Notebook on an antibody Fv against an acyl carrier protein

The target is the acyl carrier protein from Actinocrinis sp.; the sequence shown may be one domain of it.

Target sequence: MNARMLTLAPEQREAALREWLVHRLARYLGRLDIDPLVPLAEYGIDSLVALNLYGDVEEELGLPVDVTVVLDYPTVAALAEHLSQQADDSRAQSGTIAPGGTPPRDGRNSERSRP

Starting antibody, heavy then light chain, each numbered sequentially from its own first residue: VH: EVQLVQSGAEVKKPGESLKISCKGSGYRFNKYLLGWVRQMPGKGLEWMGIIAPAFGDARYSPSFQGQVTISADKSISTAYLQWSSLKASDTAMYYCARVHRKSQAFDFWGQGTLVTVSS VL: DIVMTQSPDSLAVSLGERATINCKSSQSLVDSENQKNNLAWYQQKPGQPPKLLIYWASTRASGVPDRFSGSGSGTDFTLTISSLQAEDVAVYYCQQQLLFSYTFGQGTKVEIK

Backbone model:
């Protein structure tokens, strides 16, 4: 269902993820105009919203992310980019494609354990 | 099978502290919000607050803000409701309930903990 | 803060007859994204914890008999028991779930006439 967006080409997938995230967060935050570049803290995100969004990501997208993923990537744009990269990493693991140099994360070292 | 098992009944005096527990099993405890509900004798249900166990942060109903502390220990799938100084008006049945992520309805309930506070 | 008001406070219904419980919210409970109403109904039998009956205003929870149905949208909601049975003697509560707030109505006691 929503996992079908993960098979899109990378730029289309990232855009689809931004739209999906905006709609989810609009529901949870009671806002109709989430800007993908504005930090979610400015919209009043808290642990309740973060937990619910994490659950939606895990169930609907099937991506192996930490429960804190929303807090680590605090804008819709950053989160969509991260989820898009996770989808590529998952496909690379299952297909024997050797990537020609994985870009570093945005100066952040992801050392968090999964739940 | 989803279960929420609460600690046993308590008989206390005004001014004493108390911490009651709710242990979840049969589901991924850290994936769901968990709520606490008060029911005073002969009265209806009152939402007290909810907690995100993975983060340990709680949100309180305005009527209960500052009156109780809601916490969790995610490593043992347990949530807590705590008073620093009980009052006679805290005499009630207390329920925990799991919050269904999509609908936000309380889909599974603990058996309840009766707290009696009297001199 | 959303106020939830049920009516009546109590009703007595003969076995096999229809019971109707109303719930009114001080503001709309419709989620503009998915068009679902953030409203649930619970049954509490004497000496037992509450049990979820209906969520999204009209969706029966698993294992709930067909005689229970929910309807309504926006601010006005109804729980109907189409043919009251003895085991349906209970207090019934509506609850709103808008924006991580979870206010209950005051309850409606249903008895056998």
């Amino acid at each position: 269902m929503n996992a079908r967006m993960l098979t899109l080409a990378p730029e289309q997938r990232e855009a689809a993820l931004r739209e999906w995230l905006v709609h989810r967060l609009a529901r949870y935050l009671g806002r109709l105009d989430i800007d993908p570049l504005v930090p979610l803290a400015e919209y009043g995100i808290d642990s309740l919203v973060a937990l619910n969004l994490y659950g939606d990501v895990e169930e609907e997208l099937g991506l192996p992310v930490d429960v804190t993923v929303v807090l680590d990537y605090p804008t819709v744009a950053a989160l969509a980019e991260h989820l898009s990269q996770q989808a590529d990493d998952s496909r690379a693991q299952s297909g024997t494609i050797a990537p020609g140099g994985t870009p570093p994360r945005d100066g952040r070292n992801s050392e968090r354990s999964r739940p | 099978e989803v279960q929420l098992v609460q600690s046993g009944a308590e008989v206390k005096k005004p001014g004493e502290s108390l911490k009651i527990s709710c242990k979840g099993s049969g589901y991924r405890f850290n994936k769901y919000l968990l709520g606490w509900v008060r029911q005073m004798p002969g009265k209806g249900l009152e939402w007290m607050g909810i907690i995100a166990p993975a983060f340990g942060d709680a949100r309180y109903s305005p009527s209960f803000q500052g009156q109780v502390t809601i916490s969790a220990d995610k490593s043992i799938s347990t949530a807590y409701l705590q008073w620093s100084s009980l009052k006679a008006s805290d005499t009630a049945m207390y329920y925990c309930a799991r919050v269904h992520r999509k609908s936000q309805a309380f889909d599974f309930w603990g058996q309840g903990t009766l707290v009696t506070v009297s001199s | 803060d959303i106020v939830m008001t049920q009516s009546p406070d109590s009703l007595a219904v003969s076995l096999g007859e229809r019971a109707t419980i109303n719930c009114k919210s001080s503001q709309s409970l419709v989620d503009s994204e998915n068009q679902k109403n953030n409203l649930a109904w619970y049954q509490q039998k004497p000496g037992q914890p509450p049990k979820l009956l209906i969520y999204w205003a009209s969706t029966r929870a698993s294992g709930v008999p067909d005689r229970f149905s929910g309807s309504g949208s926006g601010t006005d909601f109804t729980l109907t028991i189409s043919s009251l049975q003895a085991e349906d003697v209970a207090v019934y509560y509506c609850q709103q779930q808008l924006l991580f707030s979870y206010t209950f109505g005051q309850g409606t006691k249903v008895e056998i006439k």

Every structure described here, and every verdict on binding, is computed; nothing has been measured at the bench.

The first variant makes two edits to the starting antibody: leucine in place of heavy-chain Lys31, in CDR-H1, and tyrosine in place of light-chain Glu33, in CDR-L1. Lys31 packs against target Tyr54 and forms a salt bridge with target Glu58, while Glu33 rests on target His23. Predicted binding is greatly improved, and both edits are carried forward. Leu31 now packs on target Gly55 and Glu58, and Tyr33 covers target His23, Ala26 and Leu32. A likely reason is the wider surface of the tyrosine, which may more than repay the lost lysine salt bridge, though the two edits are not separated.

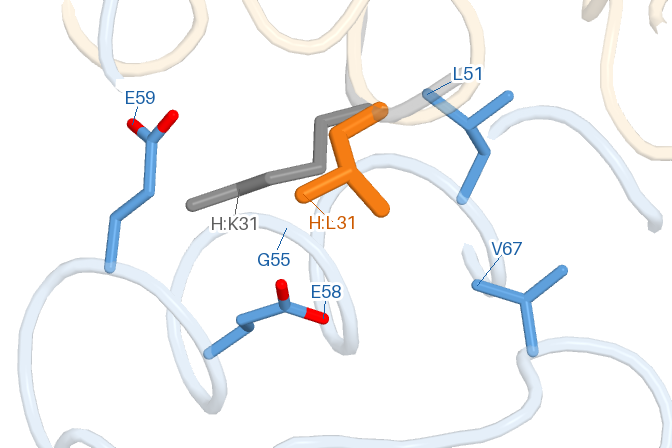
Leucine in place of heavy-chain Lys31, near target Leu51, Gly55, Glu58, Glu59 and Val67; the old side chain is gray, the new one orange and the target's residues blue. Each close-up shows one of several predicted models, with close polar atoms joined by dashes; a bond that most other predictions lack is treated as absent in the text.

The next variant puts glutamate in place of heavy-chain Lys102, in CDR-H3, and glycine in place of light-chain Phe100, in CDR-L3. Lys102 has a salt bridge with target Glu60 but sits near the like charge of target Arg24; Phe100 packs on target Tyr28, Leu48 and Val49. Predicted affinity stays about the same, so neither edit is kept. Glu102 forms a salt bridge with target Arg27 and now lies near the like charge of Glu60, while Gly100 has no steady contact with the target. Perhaps the new salt bridge offsets the lost aromatic packing, but the pair cannot show this.

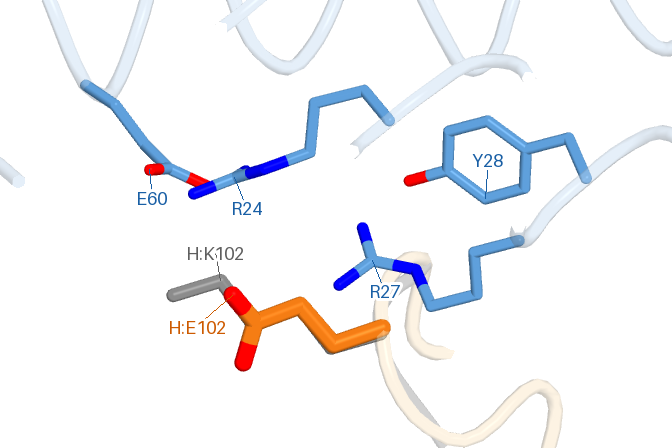
Glutamate in place of heavy-chain Lys102, with target Arg24, Arg27, Tyr28 and Glu60.

Here the edits are aspartate in place of heavy-chain Tyr27, in CDR-H1, and valine in place of heavy-chain Asp57, in CDR-H2. Tyr27 makes no steady contact with the target; Asp57 hydrogen-bonds to target Ser47 and packs against it. The pair is expected to hurt binding badly, and the best design so far stands. Val57 still packs on Ser47, but its hydrocarbon side chain cannot hydrogen-bond, which may be part of the cost. Asp27 touches nothing steadily, yet its share in the loss remains open.

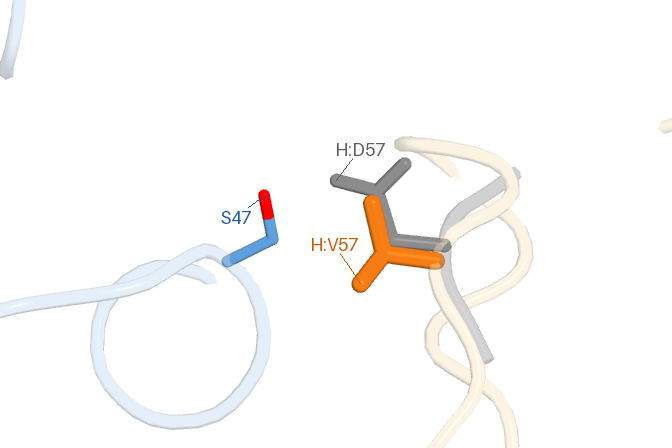
Valine in place of heavy-chain Asp57, beside target Ser47.

Two tyrosines change in the following variant: phenylalanine in place of heavy-chain Tyr32, in CDR-H1, and asparagine in place of light-chain Tyr33. Heavy-chain Tyr32 hydrogen-bonds to target Glu59 and packs on it. Light-chain Tyr33 lies over target His23, Ala26 and Leu32. Predicted binding is reduced, and both tyrosines stay. Phe32 only grazes target Leu51, and Asn33 hydrogen-bonds to the backbone of target Ala26 and packs on target Arg27. The loss plausibly reflects a missing hydroxyl at one site and a smaller side chain at the other, in proportions this variant leaves unknown.

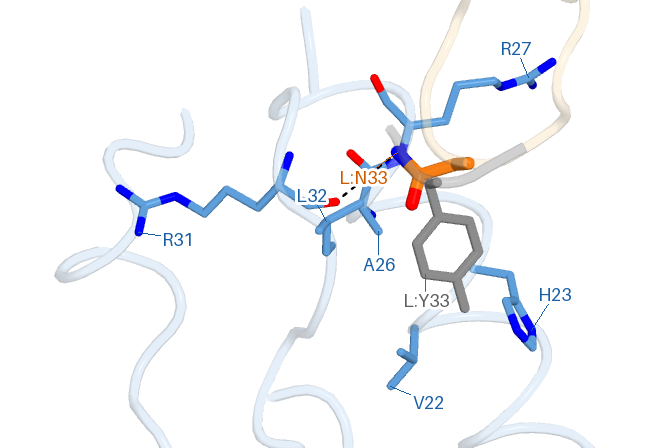
Asparagine in place of light-chain Tyr33, among target Val22, His23, Ala26, Arg27, Arg31 and Leu32.

A single edit follows: asparagine in place of heavy-chain Gly26, at the start of CDR-H1, where the glycine has no steady contact with the target. Predicted binding is essentially unchanged, and the glycine remains in the best design so far. Asn26 makes no steady contact either, which fits a position that lies outside the working interface.

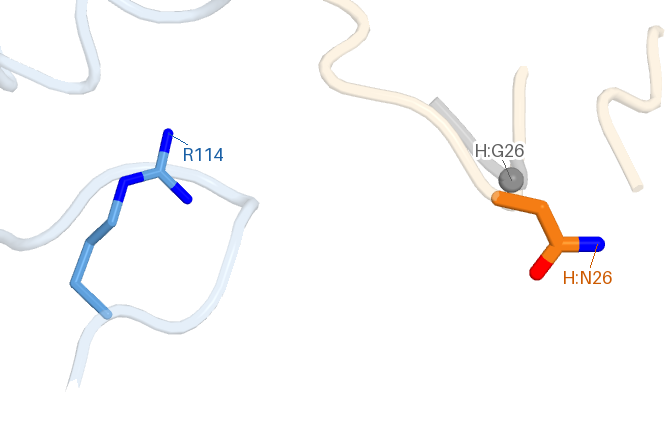
Asparagine in place of heavy-chain Gly26, with target Arg114.

Now asparagine in place of heavy-chain Phe55, in CDR-H2, is tried alone. The phenylalanine packs on target Ser47, Ala50, Leu51, Val67 and Thr68. Predicted affinity decreases sharply, so the edit is dropped. The modelled pose shifts, leaving Asn55 packed on target Arg31 and hydrogen-bonded to target Asp33. A small polar side chain probably makes a poor substitute for an aromatic ring on this largely nonpolar patch.

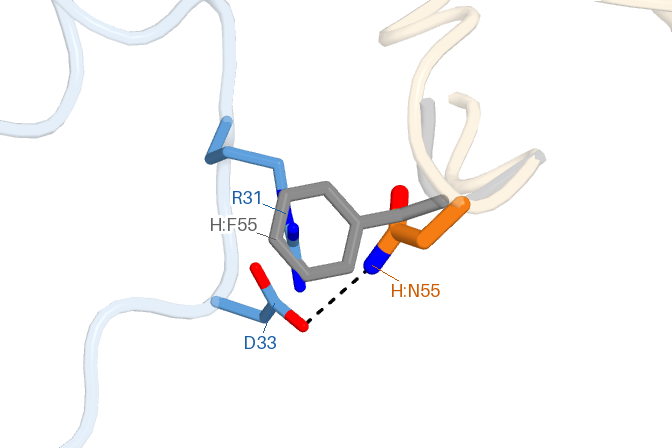
Asparagine in place of heavy-chain Phe55, with target Arg31 and Asp33.

The next pair is proline in place of heavy-chain Asn30, in CDR-H1, and glutamate in place of heavy-chain Arg101, in CDR-H3. Asn30 merely brushes target Leu51. Arg101 does much more: it packs on target Asn52 and Gly55, hydrogen-bonds to the backbone of Gly55, and forms salt bridges with target Asp56 and Glu59. This variant is expected to bind far less well, and it is set aside. Glu101 keeps its packing on Asn52 and gains a salt bridge with target Arg112, but it now faces the like charges of Asp56 and Glu59. That reversal of charge is a likely cause, although Pro30, which still only brushes Leu51, was changed at the same time.

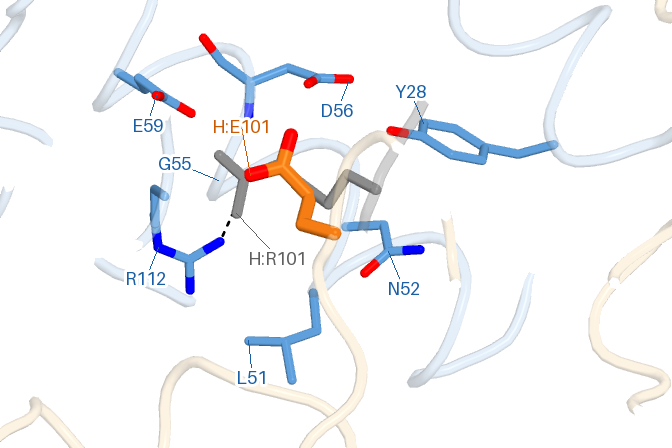
Glutamate in place of heavy-chain Arg101, near target Tyr28, Leu51, Asn52, Gly55, Asp56, Glu59 and Arg112.

Attention returns to the light chain, with tryptophan in place of Phe100 as the only edit. The phenylalanine packs on target Tyr28, Leu48 and Val49. Predicted binding is reduced, and Phe100 is retained. Trp100 keeps all three of those neighbors and adds target Asn52, while light-chain Ser32 loses its packing on target Leu32. The contacts at the edited position do not explain the drop; the extra bulk may disturb the fit nearby.

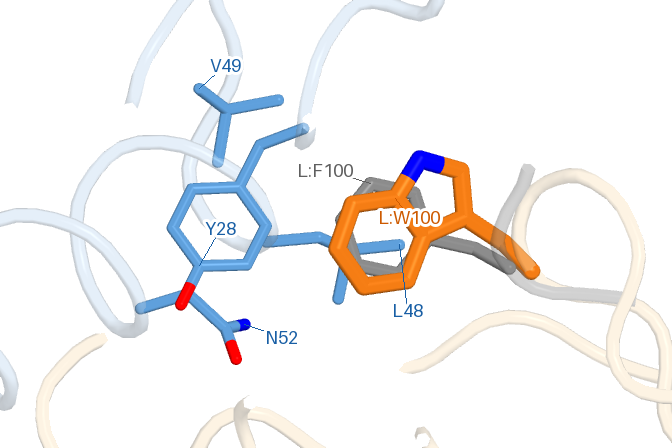
Tryptophan in place of light-chain Phe100, with target Tyr28, Leu48, Val49 and Asn52.

This variant combines serine in place of heavy-chain Phe55 with asparagine in place of heavy-chain Arg59, both in CDR-H2. Phe55 has the broad packing already described, from target Ser47 to Thr68, and Arg59 forms a salt bridge with target Asp46 and packs on target Leu48. The two edits together are expected to hurt binding, and neither is adopted. The modelled pose is different: Ser55 just grazes target Arg31 and Asp33, and Asn59 just grazes target Leu32. Losing both a large aromatic side chain and a positive charge could account for the result, without showing which matters more.

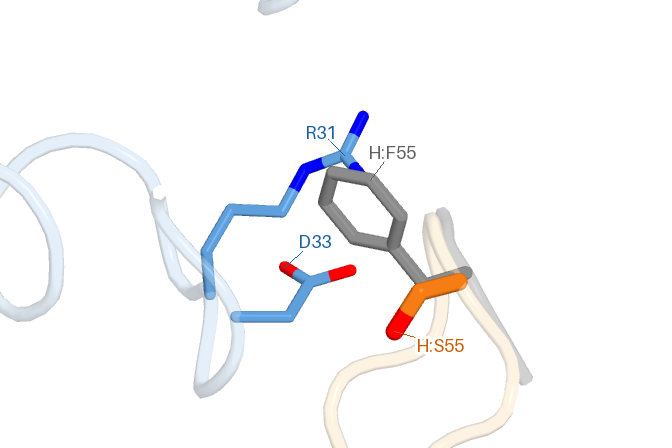
Serine in place of heavy-chain Phe55, with target Arg31 and Asp33.

Leucine in place of heavy-chain Tyr32 is paired next with glutamine in place of heavy-chain Phe55. The tyrosine holds target Glu59 by a hydrogen bond and by packing; the phenylalanine spans target Ser47, Ala50, Leu51, Val67 and Thr68. Predicted affinity falls a long way, and the best design so far is unchanged. Leu32 barely meets target Leu51, and Gln55 packs only on Ser47. Glutamine's polar end probably suits the nonpolar part of this patch poorly, but the loss at Tyr32 is mixed into the same result.

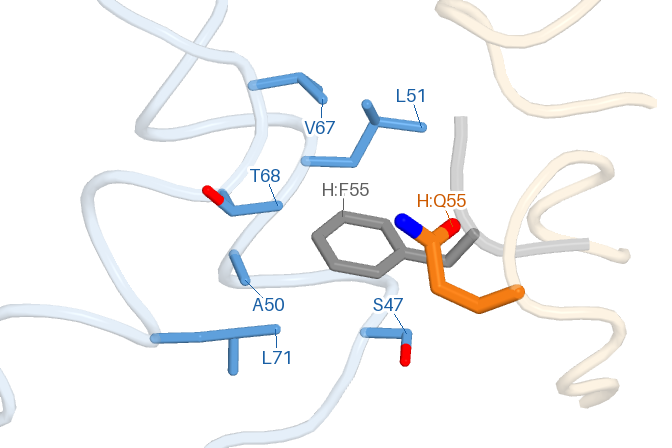
Glutamine in place of heavy-chain Phe55, with target Ser47, Ala50, Leu51, Val67, Thr68 and Leu71.

Leucine in place of heavy-chain Phe55 comes next, by itself, against the same set of phenylalanine contacts. Predicted binding is again reduced, and the phenylalanine stays. Leu55 packs on target Ser47 and Val67 but no longer on Ala50, Leu51 or Thr68. Since leucine is also nonpolar, the likelier shortfall is the size and flat shape of the lost ring.

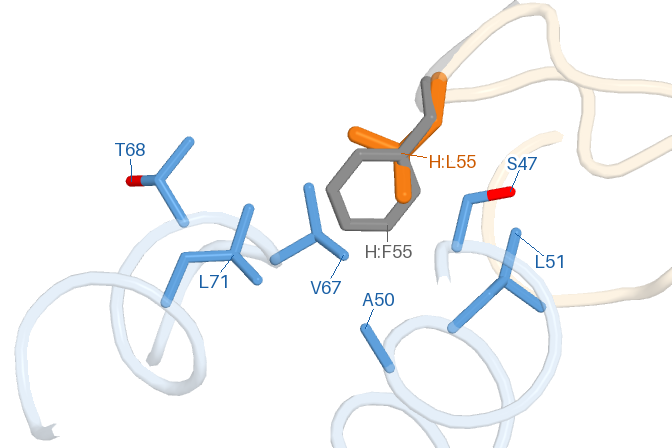
Leucine in place of heavy-chain Phe55, with target Ser47, Ala50, Leu51, Val67, Thr68 and Leu71.

One residue earlier in CDR-H2, leucine in place of heavy-chain Ala54 is a single edit. The alanine only skims target Leu51 and Val67. Predicted binding is improved, and Leu54 joins the best design so far. It packs on target Tyr54 and Val67, and neighboring heavy-chain Phe55 also gains packing on Tyr54. The longer nonpolar side chain probably fills space that alanine leaves open.

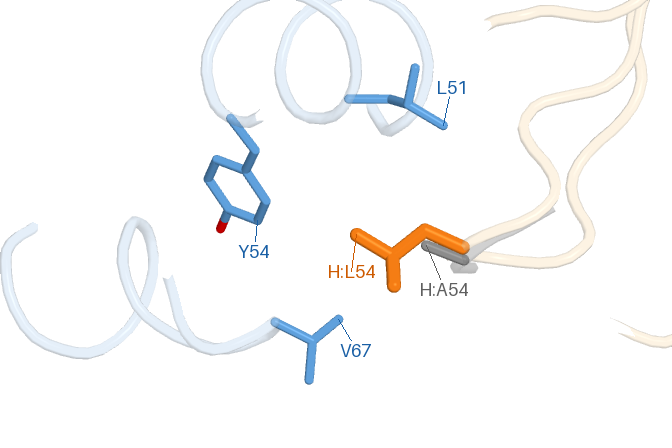
Leucine in place of heavy-chain Ala54, with target Leu51, Tyr54 and Val67.

With Leu54 in place, the next variant has valine in place of heavy-chain Pro53 and valine in place of heavy-chain Phe55. Pro53 barely reaches target Leu51; Phe55 now packs on target Ser47, Ala50, Leu51, Tyr54 and Val67. The combination is predicted to bind less well, and it is not carried forward. Val53 still barely reaches Leu51, Val55 packs only on Val67, and Leu54 exchanges its contact with Tyr54 for one with Leu51. The smaller side chain at position 55 is a reasonable suspect, though the change at Pro53 cannot be excluded.

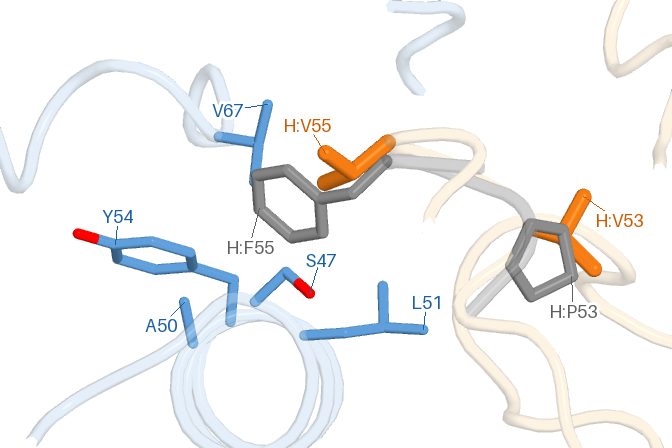
Valine in place of heavy-chain Phe55 and of heavy-chain Pro53, with target Ser47, Ala50, Leu51, Tyr54 and Val67.

Glutamate in place of heavy-chain Lys102 is tried again, this time with alanine in place of light-chain Asp31, in CDR-L1. Lys102 has its salt bridge with target Glu60 and the like charge of target Arg24 nearby; Asp31 only grazes target Arg27. Predicted affinity increases, and both edits enter the best design so far. Glu102 packs on Arg27 and forms a salt bridge with it, Ala31 has no steady contact, and light-chain Tyr33 now packs on Arg27 while losing Leu32. Opposite charge at Arg27 is a plausible source of the gain, but the two edits are not isolated.

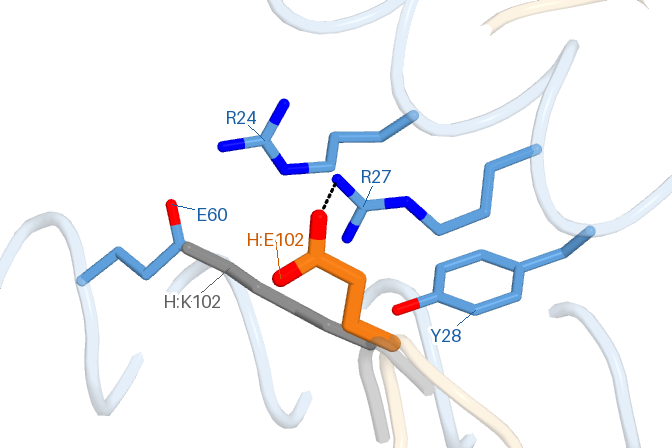
Glutamate in place of heavy-chain Lys102, with target Arg24, Arg27, Tyr28 and Glu60.

Another single edit places phenylalanine at heavy-chain Arg28, in CDR-H1, where the arginine forms a salt bridge with target Glu58. Predicted binding is about the same, so Arg28 is kept. Phe28 packs on target Glu59 instead. The new packing may roughly compensate for the lost charge pairing.

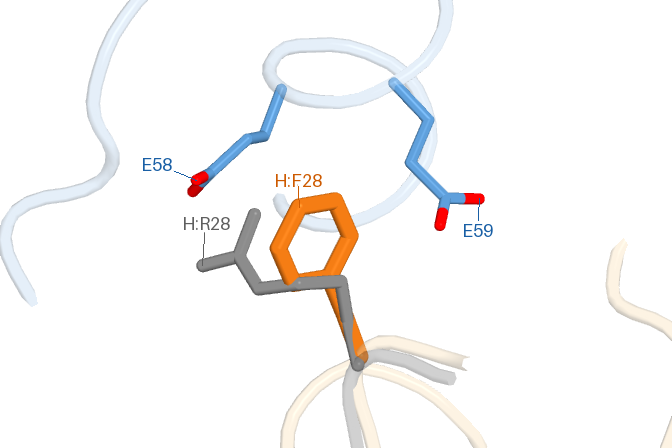
Phenylalanine in place of heavy-chain Arg28, with target Glu58 and Glu59.

The best design overall therefore carries Leu31, Leu54 and Glu102 in the heavy chain and Ala31 and Tyr33 in the light chain, and its predicted binding is far better than that of the starting antibody.

Final antibody, heavy then light chain: VH: EVQLVQSGAEVKKPGESLKISCKGSGYRFNLYLLGWVRQMPGKGLEWMGIIAPLFGDARYSPSFQGQVTISADKSISTAYLQWSSLKASDTAMYYCARVHRESQAFDFWGQGTLVTVSS VL: DIVMTQSPDSLAVSLGERATINCKSSQSLVASYNQKNNLAWYQQKPGQPPKLLIYWASTRASGVPDRFSGSGSGTDFTLTISSLQAEDVAVYYCQQQLLFSYTFGQGTKVEIK

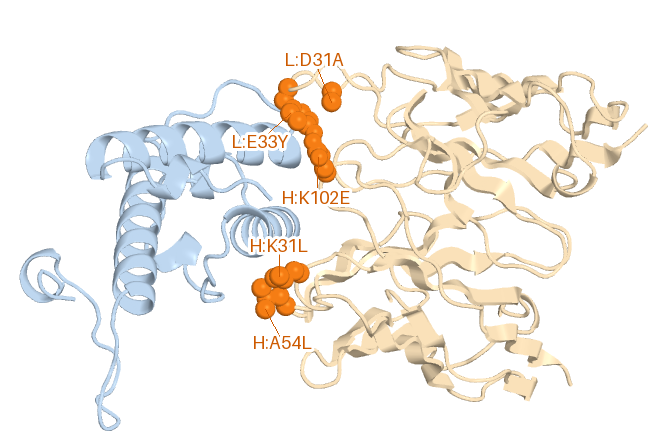
The whole final complex, with the target pale blue, the binder pale orange and the side chains that differ from the start shown as orange spheres.

What the predictions favor, above all, is a large aromatic side chain at heavy-chain position 55, against target Ser47, Ala50, Leu51 and Tyr54. Asparagine and leucine each lower predicted binding there on their own, and serine, glutamine and valine do so in company with other edits. Next to it, position 54 favors leucine over alanine, reaching target Tyr54 and Val67.

Charge matters around this core. Heavy-chain Arg101 suits the acidic target residues Asp56 and Glu59, and an acid there is best avoided, though that test also included Pro30. Glu102 suits target Arg27, with some doubt: it accompanies a gain alongside light-chain Ala31 but no change alongside light-chain Gly100. Arg59, opposite target Asp46, and Asp57, bonded to target Ser47, look worth keeping, yet each was replaced only together with another residue.

Tyrosine is favored at heavy-chain position 32, near target Glu59, and at light-chain position 33, over target His23, Ala26 and Arg27; both lessons rest on paired edits. So does leucine at heavy-chain position 31. At light-chain position 100, phenylalanine is preferred to the bulkier tryptophan, while the glycine result leaves its importance uncertain. Heavy-chain positions 26 and 28 tolerate the changes tried, so they offer freedom rather than a clear route to stronger predicted binding.